The target is a putative RNase H-like HicB family nuclease.

Target sequence: MREYLVIFERAADGGWGAYAPDLPGLGVVGDTREEADTLIREGIALHIAGLHEDGLPIPEPVTTAERIAIAA

Starting nanobody, numbered sequentially along its chain: QVQLQESGGGLVQAGGSLRLSCTTSGFTSNRYFLSWFRQAPGEEREFVGAIAESIGFTDYADSVKGRFTISRDNAKNTFYLQMNSLKTEDTAVYYCAASQIYTRGSYGLRGYKYWGQGTQVTVSS

Predicted complex (target, then binder):
């Protein structure tokens, strides 16, 4: 079982995008945060199936994220 | 509901230029990857290029980089494929498509739920 970090970004017009740093060449756009969540889950599955069909290796999920508190 | 319709195909000599149009309805194009694909006889449909303005995205197949450009007018109901320096290998039926998911590779076309009917481009030598 692999778990990929997903990044969600608010677009300037109020929509949402999402992508996974360890799966380059995949992205989604949606109206809401919830829609982008659904889309990126579908997108990851599609992207991995495409890598397999193309005979390419499946990247390992190596990226993590952390919030760092900064004293002001 | 999303609908797409291509126009502008035709016969052109090698080295020439042609501009395809895709008229869209039923969506704001800011929520979609707007893409062109093409299919030559006996071949699988292949990716040509895509844009998603809301996130500043563009991508082109290597075979067309520097020759083809996708653009949209300010009304956002039409996007274009400007094809320059055409080669006989560019002969194909060209399709516009829209999807909320973009993925590279041969499986990428499976993420596109909305397609036009296609327009023929023929490049003669």
């Amino acid at each position: 079982m692999r778990e990929y970090l997903v990044i969600f970004e608010r677009a300037a017009d109020g929509g949402w995008g999402a992508y996974a740093p360890d799966l380059p060449g995949l992205g989604v756009v949606g109206d809401t945060r919830e829609e982008a969540d659904t889309l990126i889950r579908e997108g990851i599955a599609l992207h991995i199936a495409g890598l397999h069909e193309d005979g390419l290796p499946i990247p390992e999920p190596v990226t993590t994220a952390e919030r760092i508190a900064i004293a002001a | 509901q999303v609908q797409l319709q291509e126009s502008g195909g035709g016969l052109v000599q090698a080295g020439g230029s042609l501009r395809l149009s895709c008229t869209t309805s039923g969506f704001t194009s800011n929520r979609y990857f707007l893409s062109w694909f093409r299919q030559a006889p006996g071949e699988e449909r292949e990716f040509v290029g895509a844009i998603a303005e809301s996130i500043g995205f563009t991508d082109y197949a290597d075979s067309v980089k520097g020759r083809f450009t996708i653009s949209r007018d300010n009304a956002k109901n039409t996007f274009y494929l400007q094809m320059n320096s055409l080669k006989t290998e560019d002969t194909a039926v060209y399709y516009c498509a829209a999807s909320q998911i973009y993925t590279r590779g041969s499986y990428g076309l499976r993420g596109y739920k909305y397609w036009g009917q296609g327009t023929q481009v023929t490049v003669s030598s």

Every structure and outcome described here is a model's prediction, and none comes from an experiment.

## Step 1: Positions 105 and 107

Does p.Gly105Thr/p.Tyr107Leu weaken or strengthen the starting nanobody's grip on the target? It is predicted to strengthen it.

The binder's Gly105 only grazes target Asp54, whereas threonine rests against Gly50 and Leu51 on a target helix. Leu107 covers the same target residues as the tyrosine: Leu46, Ala49, Gly50 and Glu53. Elsewhere, binder Arg31 reaches target Gly15, and binder Arg110 reaches target Leu46. Fuller coverage of the helix may explain the gain, though neither substitution is tested alone. This design becomes the current lead.

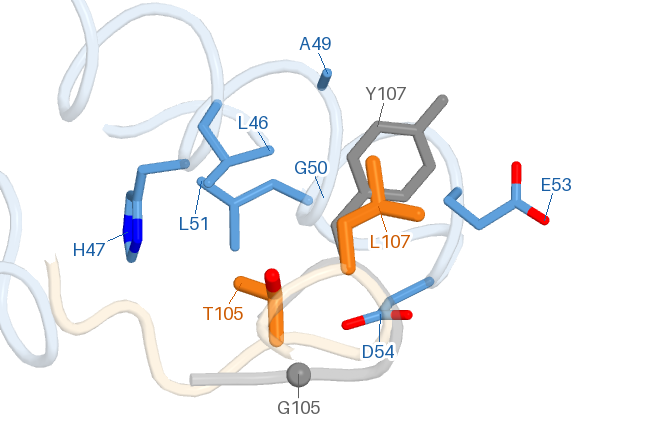
The substitutions p.Gly105Thr/p.Tyr107Leu, with old side chains in gray, new ones in orange, and target residues, including Leu46, Gly50 and Leu51, in blue. In every panel, a dashed line is a polar contact in that particular model; the text follows the consensus of the predictions, so the two can differ.

## Step 2: Positions 55 and 103

Does the p.Ile55Val/p.Thr103Leu variant bind more tightly than the current lead? No, its predicted binding is weaker.

Valine at binder position 55 still touches target Val29. Leucine at 103 keeps contact with target Leu46 and His47 and adds Leu26, but it has no hydroxyl to continue threonine's hydrogen bond to His47. Extra nonpolar contact may be a poor trade for that bond. Neither substitution is kept.

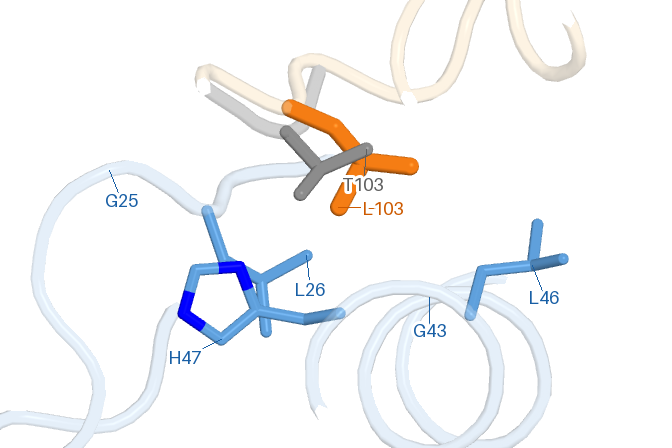
The substitution p.Thr103Leu beside target Leu26, Leu46 and His47.

## Step 3: Positions 104 and 105

Is p.Arg104Tyr/p.Thr105Asn worth making? Probably not, since binding is predicted to fall.

Binder residue 104 bonds to target Gly25 backbone to backbone, and tyrosine preserves this. Asn105 gains a hydrogen bond to the backbone of target His47 but leaves Leu51, and binder Thr103 no longer nestles against His47. The more polar asparagine may suit the Leu51 surface less well than threonine with its methyl group. The current lead stands.

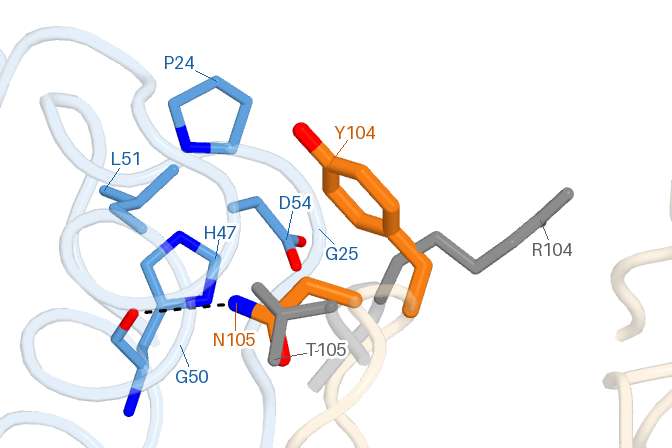
The pair p.Arg104Tyr/p.Thr105Asn with target Gly25, His47, Gly50 and Leu51.

## Step 4: Positions 31 and 105

Does p.Arg31Thr/p.Thr105Ile reduce affinity for the target? Yes, computed affinity decreases.

Arg31, in the binder's CDR1 loop, forms salt bridges with target Asp13 and Asp31. Threonine touches target Val29 and Gly30 and hydrogen-bonds to Asp31, but offers no charge. Binder Ile105 keeps target Gly50 and Leu51 and adds His47, so the lost salt bridges look the likelier cause. Both substitutions are dropped.

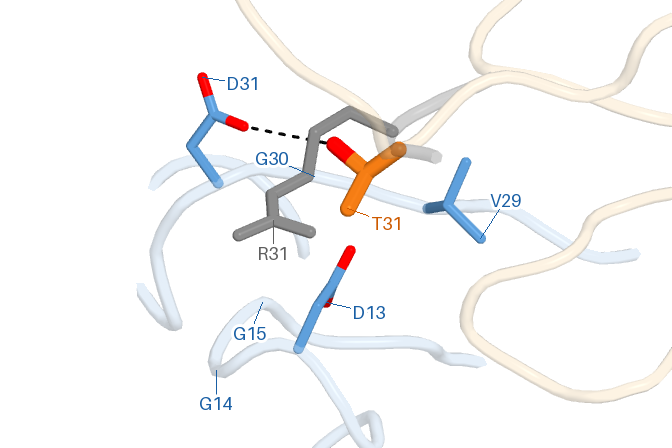
The substitution p.Arg31Thr near target Asp13, Val29, Gly30 and Asp31.

## Step 5: Positions 33 and 101

Can you tell whether p.Phe33Trp/p.Ile101Val compromises binding? In the prediction, it does.

Binder Phe33 lies across Gly27, Val28 and Val29 of a target strand. Tryptophan adds a hydrogen bond to the Gly27 backbone but loses Val28. In the binder's CDR3 loop, shortening Ile101 to valine retains target Val28 and Leu39 while giving up Glu42 and Gly43. Either change could loosen the fit, and neither is carried forward.

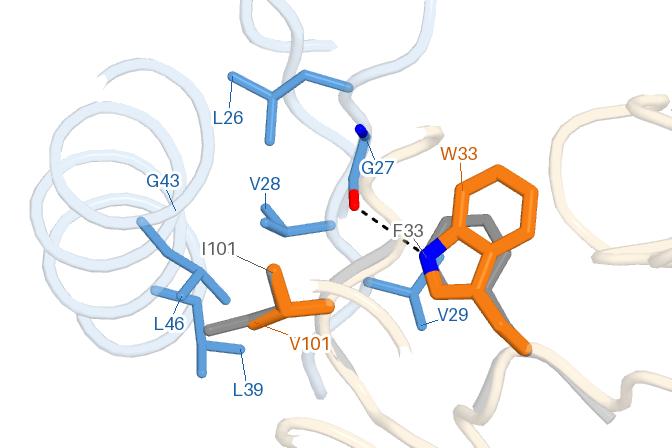
The pair p.Phe33Trp/p.Ile101Val against target Gly27, Val28, Val29 and Leu39.

## Step 6: Positions 104 and 110

Would you expect p.Arg104Leu/p.Arg110Thr to weaken or strengthen the grip? It does neither: the modelled grip is essentially unchanged.

Binder Leu104 keeps the backbone hydrogen bond with target Gly25, while Thr110 scarcely reaches target Leu46, on which Arg110 rests. Apparently neither arginine side chain is essential here. With nothing gained, the current lead stays.

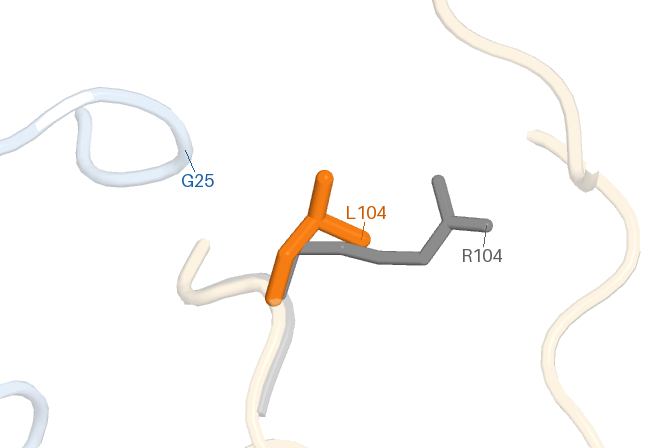
The substitution p.Arg104Leu next to target Gly25.

## Step 7: Positions 54 and 101

Does p.Ser54Asp/p.Ile101Thr hold the target more tightly than the current lead? No, binding is expected to be weaker.

In the binder's CDR2 loop, aspartate at 54 puts a negative charge close to target Asp13. Binder Thr101 keeps only target Val28, losing Leu39, Glu42 and Gly43. Charge repulsion and a small polar residue in a largely nonpolar site are both plausible costs. The pair is set aside.

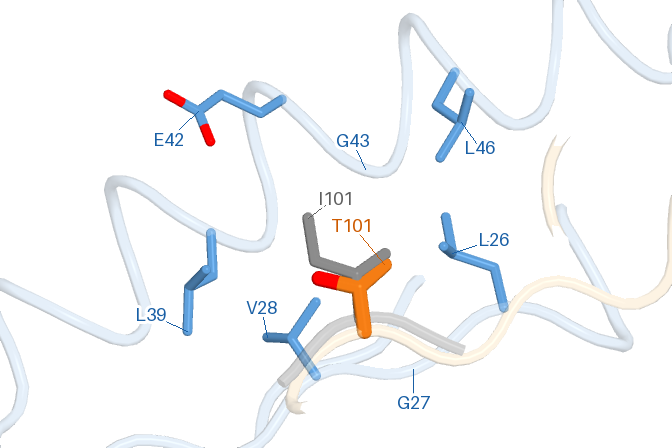
The substitution p.Ile101Thr among target Val28, Leu39, Glu42 and Gly43.

## Step 8: Positions 102 and 103

What about p.Tyr102Phe/p.Thr103Arg: is it worth it? Probably not, as binding is predicted to fall sharply.

Binder Phe102 preserves the backbone hydrogen bond with target Gly27. Arg103 bonds to the backbone of target Leu46 and abandons His47. Further along, binder Thr105 loses target Gly50 and Leu51, and the backbone of binder Ser106 releases target Asp54. This suggests that the long arginine unsettles the neighbouring stretch of loop. The current lead is unchanged.

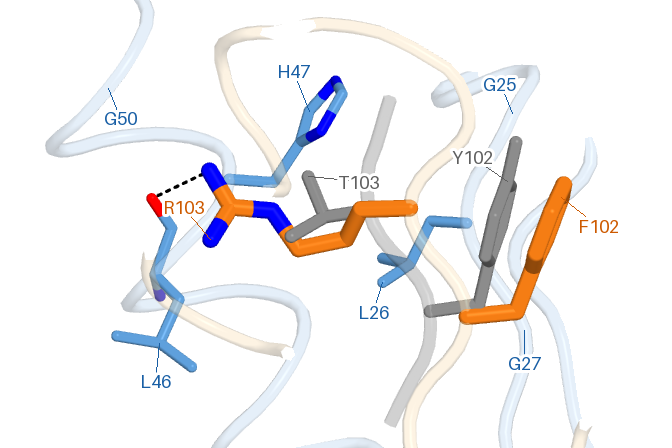
The pair p.Tyr102Phe/p.Thr103Arg with target Gly25, Gly27, Leu46 and His47.

## Step 9: Positions 105 and 106

Does p.Thr105His/p.Ser106Lys lower the binder's affinity? Yes, predicted affinity goes down.

Binder Ser106 hydrogen-bonds to target Asp54 through both backbone and side chain. Lysine, despite its complementary charge, hardly meets that aspartate. Binder His105 picks up hydrogen bonds to target Asp54 and the Gly50 backbone but loses Leu51. The new bonds seem not to repay what is lost, and neither substitution stays.

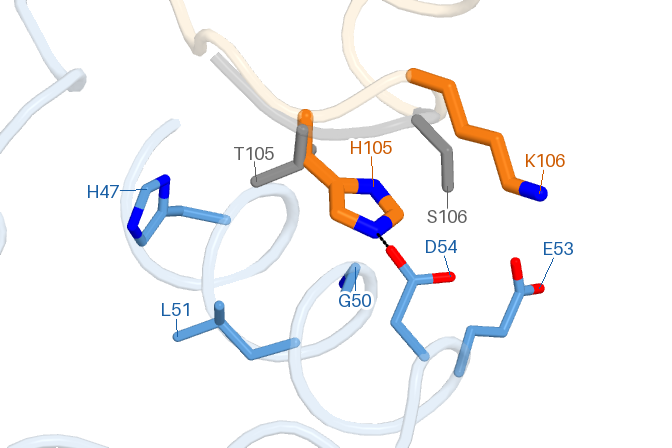
The pair p.Thr105His/p.Ser106Lys beside target Gly50, Leu51 and Asp54.

## Step 10: Positions 52 and 102

Would you say p.Ala52Ser/p.Tyr102Phe compromises binding? It does not, and is in fact predicted to strengthen it.

Binder Ala52 has no steady contact, and serine just brushes target Val29. Phe102 keeps tyrosine's contacts with target Gly25 and Gly27. The clearest gain is indirect, a hydrogen bond from binder Ser54 to target Asp13, and it cannot be assigned to either substitution. Both enter the current lead. That Phe102 is tolerated here also points to Arg103 as the trouble in step 8.

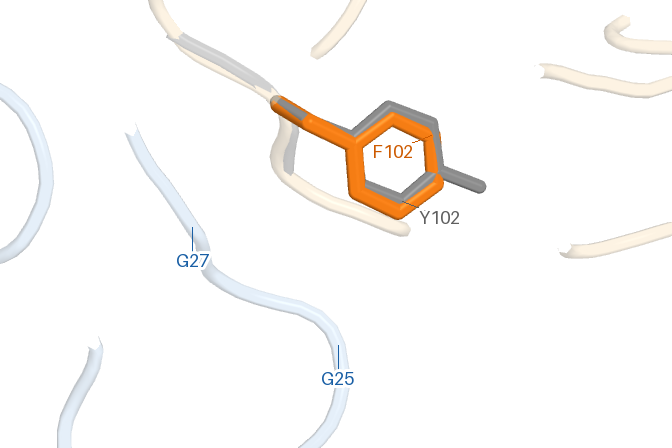
The substitution p.Tyr102Phe alongside target Gly25 and Gly27.

## Step 11: Positions 104 and 105

Which way does p.Arg104Ser/p.Thr105Pro move the grip? It greatly weakens the predicted grip.

Binder Ser104 retains the backbone bond with target Gly25, but Pro105 leaves target Gly50 and Leu51 and finds no lasting partner. Binder Asn30 and Ser54 also lose their hydrogen bonds to target Asp13. Proline restricts the backbone and may force an unsuitable loop shape here. The pair is discarded.

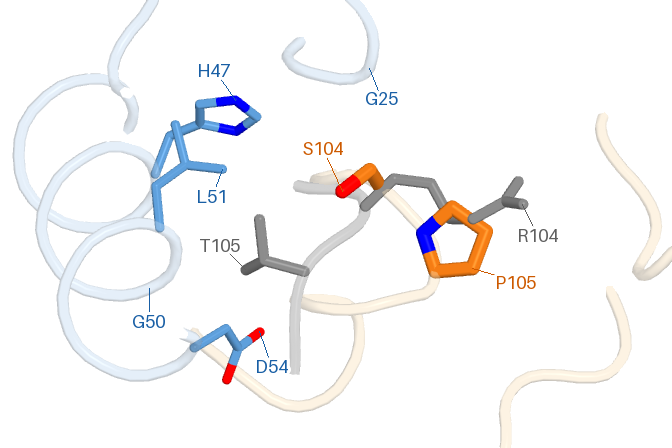
The pair p.Arg104Ser/p.Thr105Pro with target Gly25, Gly50 and Leu51.

## Step 12: Positions 101 and 106

Is the p.Ile101Met/p.Ser106Asn variant a tighter binder than the current lead? No, its computed binding is far weaker.

The local contacts do not explain this. Binder Met101 keeps target Val28, Leu39 and Gly43 and adds Glu42, while binder Asn106 maintains the hydrogen bonds to target Asp54. The visible losses lie elsewhere, where binder Asn30 and Ser54 let go of target Asp13. The current lead remains.

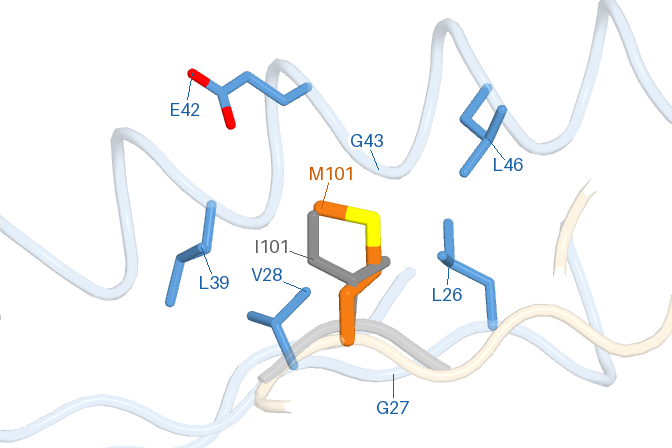
The substitution p.Ile101Met among target Val28, Leu39, Glu42 and Gly43.

## Step 13: Positions 105 and 106

Would p.Thr105Pro/p.Ser106Asn pay off? Probably not, for a large drop in binding is predicted.

Binder Pro105 again loses target Gly50 and Leu51. This time Asn106 also fails to bond with target Asp54, and binder Leu107 comes away from target Ala49. Since asparagine makes those bonds in step 12, the proline probably displaces its neighbours. Neither substitution is retained.

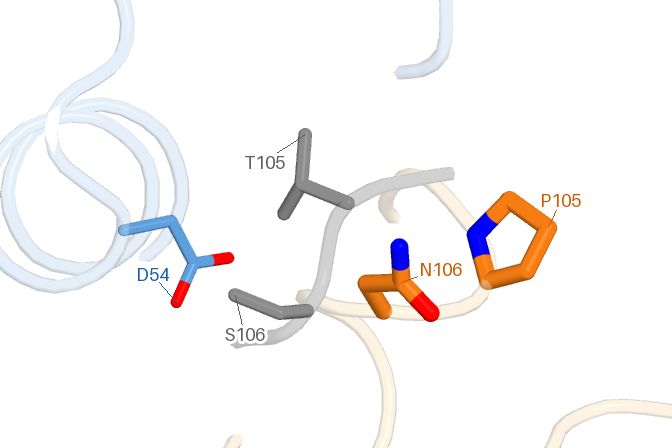
The pair p.Thr105Pro/p.Ser106Asn near target Asp54, with the old binder laid onto the new pose.

## Step 14: Positions 102 and 111

Does p.Phe102Glu/p.Gly111Trp cost the binder affinity? Yes, modelled affinity falls steeply.

Binder Glu102 keeps the backbone bond with target Gly27 but loses the ring's contact with Gly25. Trp111 leans on target Leu46, which glycine only skims, while binder Ser54 loses its bond to target Asp13. A charge in place of the ring, or too much bulk at 111, could be responsible. Both are left behind.

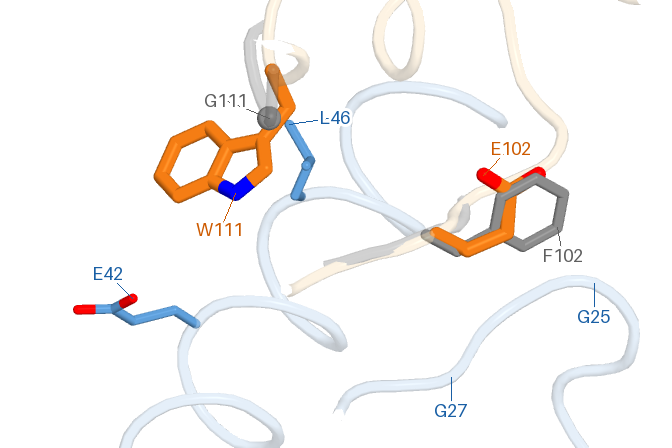
The pair p.Phe102Glu/p.Gly111Trp with target Gly25, Gly27, Glu42 and Leu46.

## Step 15: Positions 102 and 107

Is binding compromised by p.Phe102Met/p.Leu107Asp? Yes, and severely, according to the prediction.

Binder Met102 reproduces phenylalanine's contacts with target Gly25 and Gly27. Asp107, however, loses target Ala49 and brings a negative charge close to Glu53, and binder Thr103 no longer sits snugly on target Leu46 and His47. Repulsion where leucine used to cover the helix is the more evident suspect. The current lead holds.

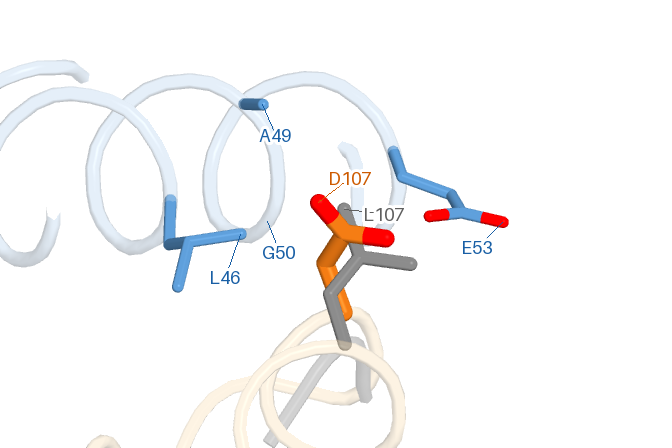
The substitution p.Leu107Asp facing target Leu46, Ala49, Gly50 and Glu53.

## Step 16: Positions 30 and 103

Does p.Asn30Lys/p.Thr103Met loosen or tighten the grip? It is predicted to loosen it a great deal.

Binder Lys30 gives up asparagine's hydrogen bond to target Asp13, and binder Ser54 loses its own as well. Met103 touches target Leu26, Leu46 and His47 without threonine's bond to His47. Leucine, arginine and methionine at 103 all forfeit that bond in poorer designs, suggesting that it matters, although each comes with another substitution. This pair is not adopted.

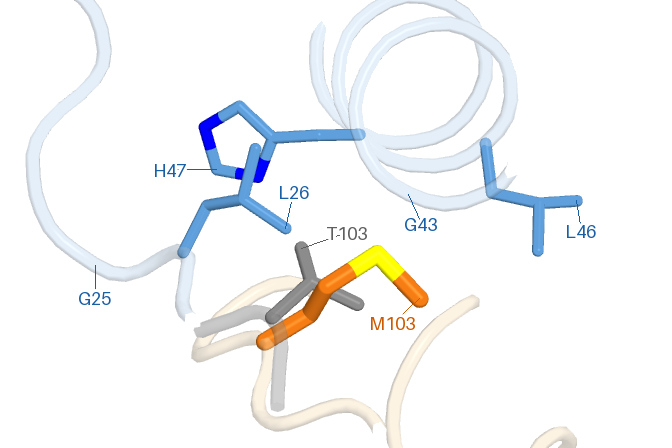
The substitution p.Thr103Met beside target Leu26, Leu46 and His47.

## Step 17: Positions 28 and 111

Does p.Thr28Asn/p.Gly111Pro bind more tightly than the current lead? Yes, tighter binding is predicted.

Binder position 28 has no steady target contact before or after. Pro111 settles against target Leu46, which glycine hardly reaches, and may also stiffen the loop. Tryptophan touches Leu46 too in step 14, so that contact alone guarantees nothing. Binder Thr105 takes over from Thr103 in resting on target His47, though Thr103 keeps its hydrogen bond, and binder Asn30 releases target Asp13. Both substitutions join the current lead.

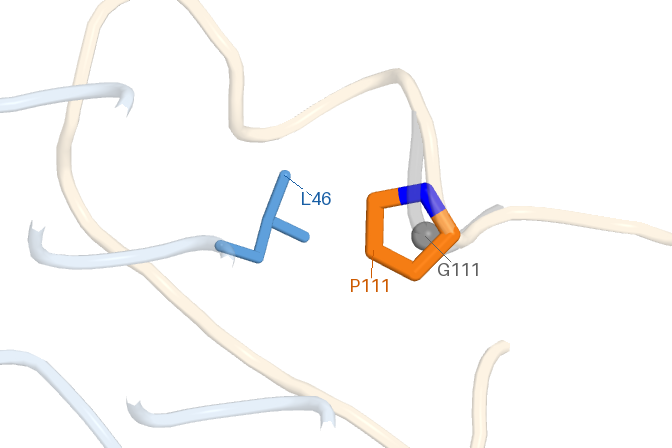
The substitution p.Gly111Pro next to target Leu46.

## Step 18: Positions 31 and 33

Is p.Arg31Ala/p.Phe33Trp worth adopting? Probably not, because binding is expected to decline.

Binder Ala31 still touches target Gly30 and Asp31 but cannot form arginine's salt bridges to Asp13 and Asp31. Trp33 bonds to the backbone of target Gly27 while losing Val28 and Val29. A new hydrogen bond from binder Asn28 to target Asp31 apparently does not compensate. The current lead is kept.

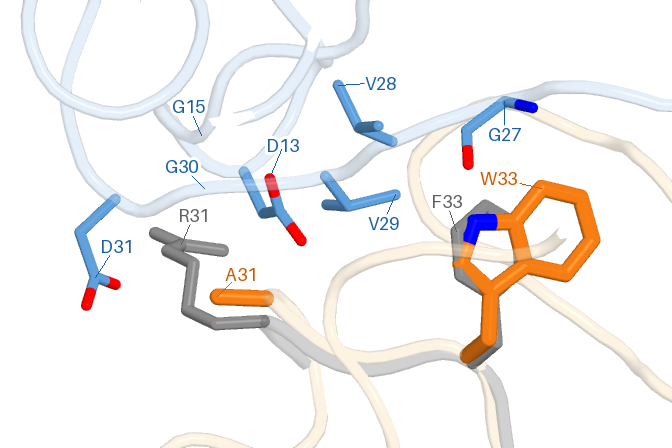
The pair p.Arg31Ala/p.Phe33Trp with target Asp13, Gly27, Val28, Val29 and Asp31.

## What this target wants

The best design is the one from step 17, carrying p.Thr28Asn/p.Ala52Ser/p.Tyr102Phe/p.Gly105Thr/p.Tyr107Leu/p.Gly111Pro. It is predicted to bind far better than the starting nanobody, and its interface is modelled with confidence.

Final sequence: QVQLQESGGGLVQAGGSLRLSCTTSGFNSNRYFLSWFRQAPGEEREFVGAISESIGFTDYADSVKGRFTISRDNAKNTFYLQMNSLKTEDTAVYYCAASQIFTRTSLGLRPYKYWGQGTQVTVSS

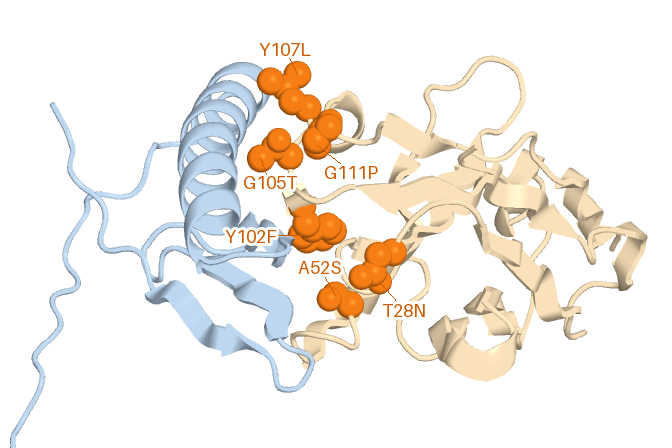
The whole final complex, with the target in pale blue, the binder in pale orange, and side chains that differ from the start as orange spheres.

Because every substitution comes paired, preferences at single positions are inferences. At the target's acidic Asp13 and Asp31, the predictions favor a long, positive arginine at binder position 31, supported by a neutral hydrogen-bonding serine at 54.

Along target Gly25 to Val29, they favor keeping the backbone hydrogen bonds from binder positions 100, 102 and 104, with phenylalanine at 33 and 102 and isoleucine at 101. Smaller residues and the flexible methionine at 101 all appear in weaker predicted binders. Binder Gln100 also bonds to target Glu35 but is never varied, while 104 can accept leucine.

Along the target helix from Leu46 to Asp54, the predictions favor small hydroxyl-bearing residues on the binder: threonine at 103 to bond with His47, threonine at 105 to cover Gly50 and Leu51, and serine at 106 to bond with Asp54. Nonpolar leucine at binder position 107 and compact proline at 111 complete that face.

They disfavor acidic residues at binder positions 54, 102 and 107, proline at 105, tryptophan at 33, larger side chains at 103, and removal of the positive charge at 31.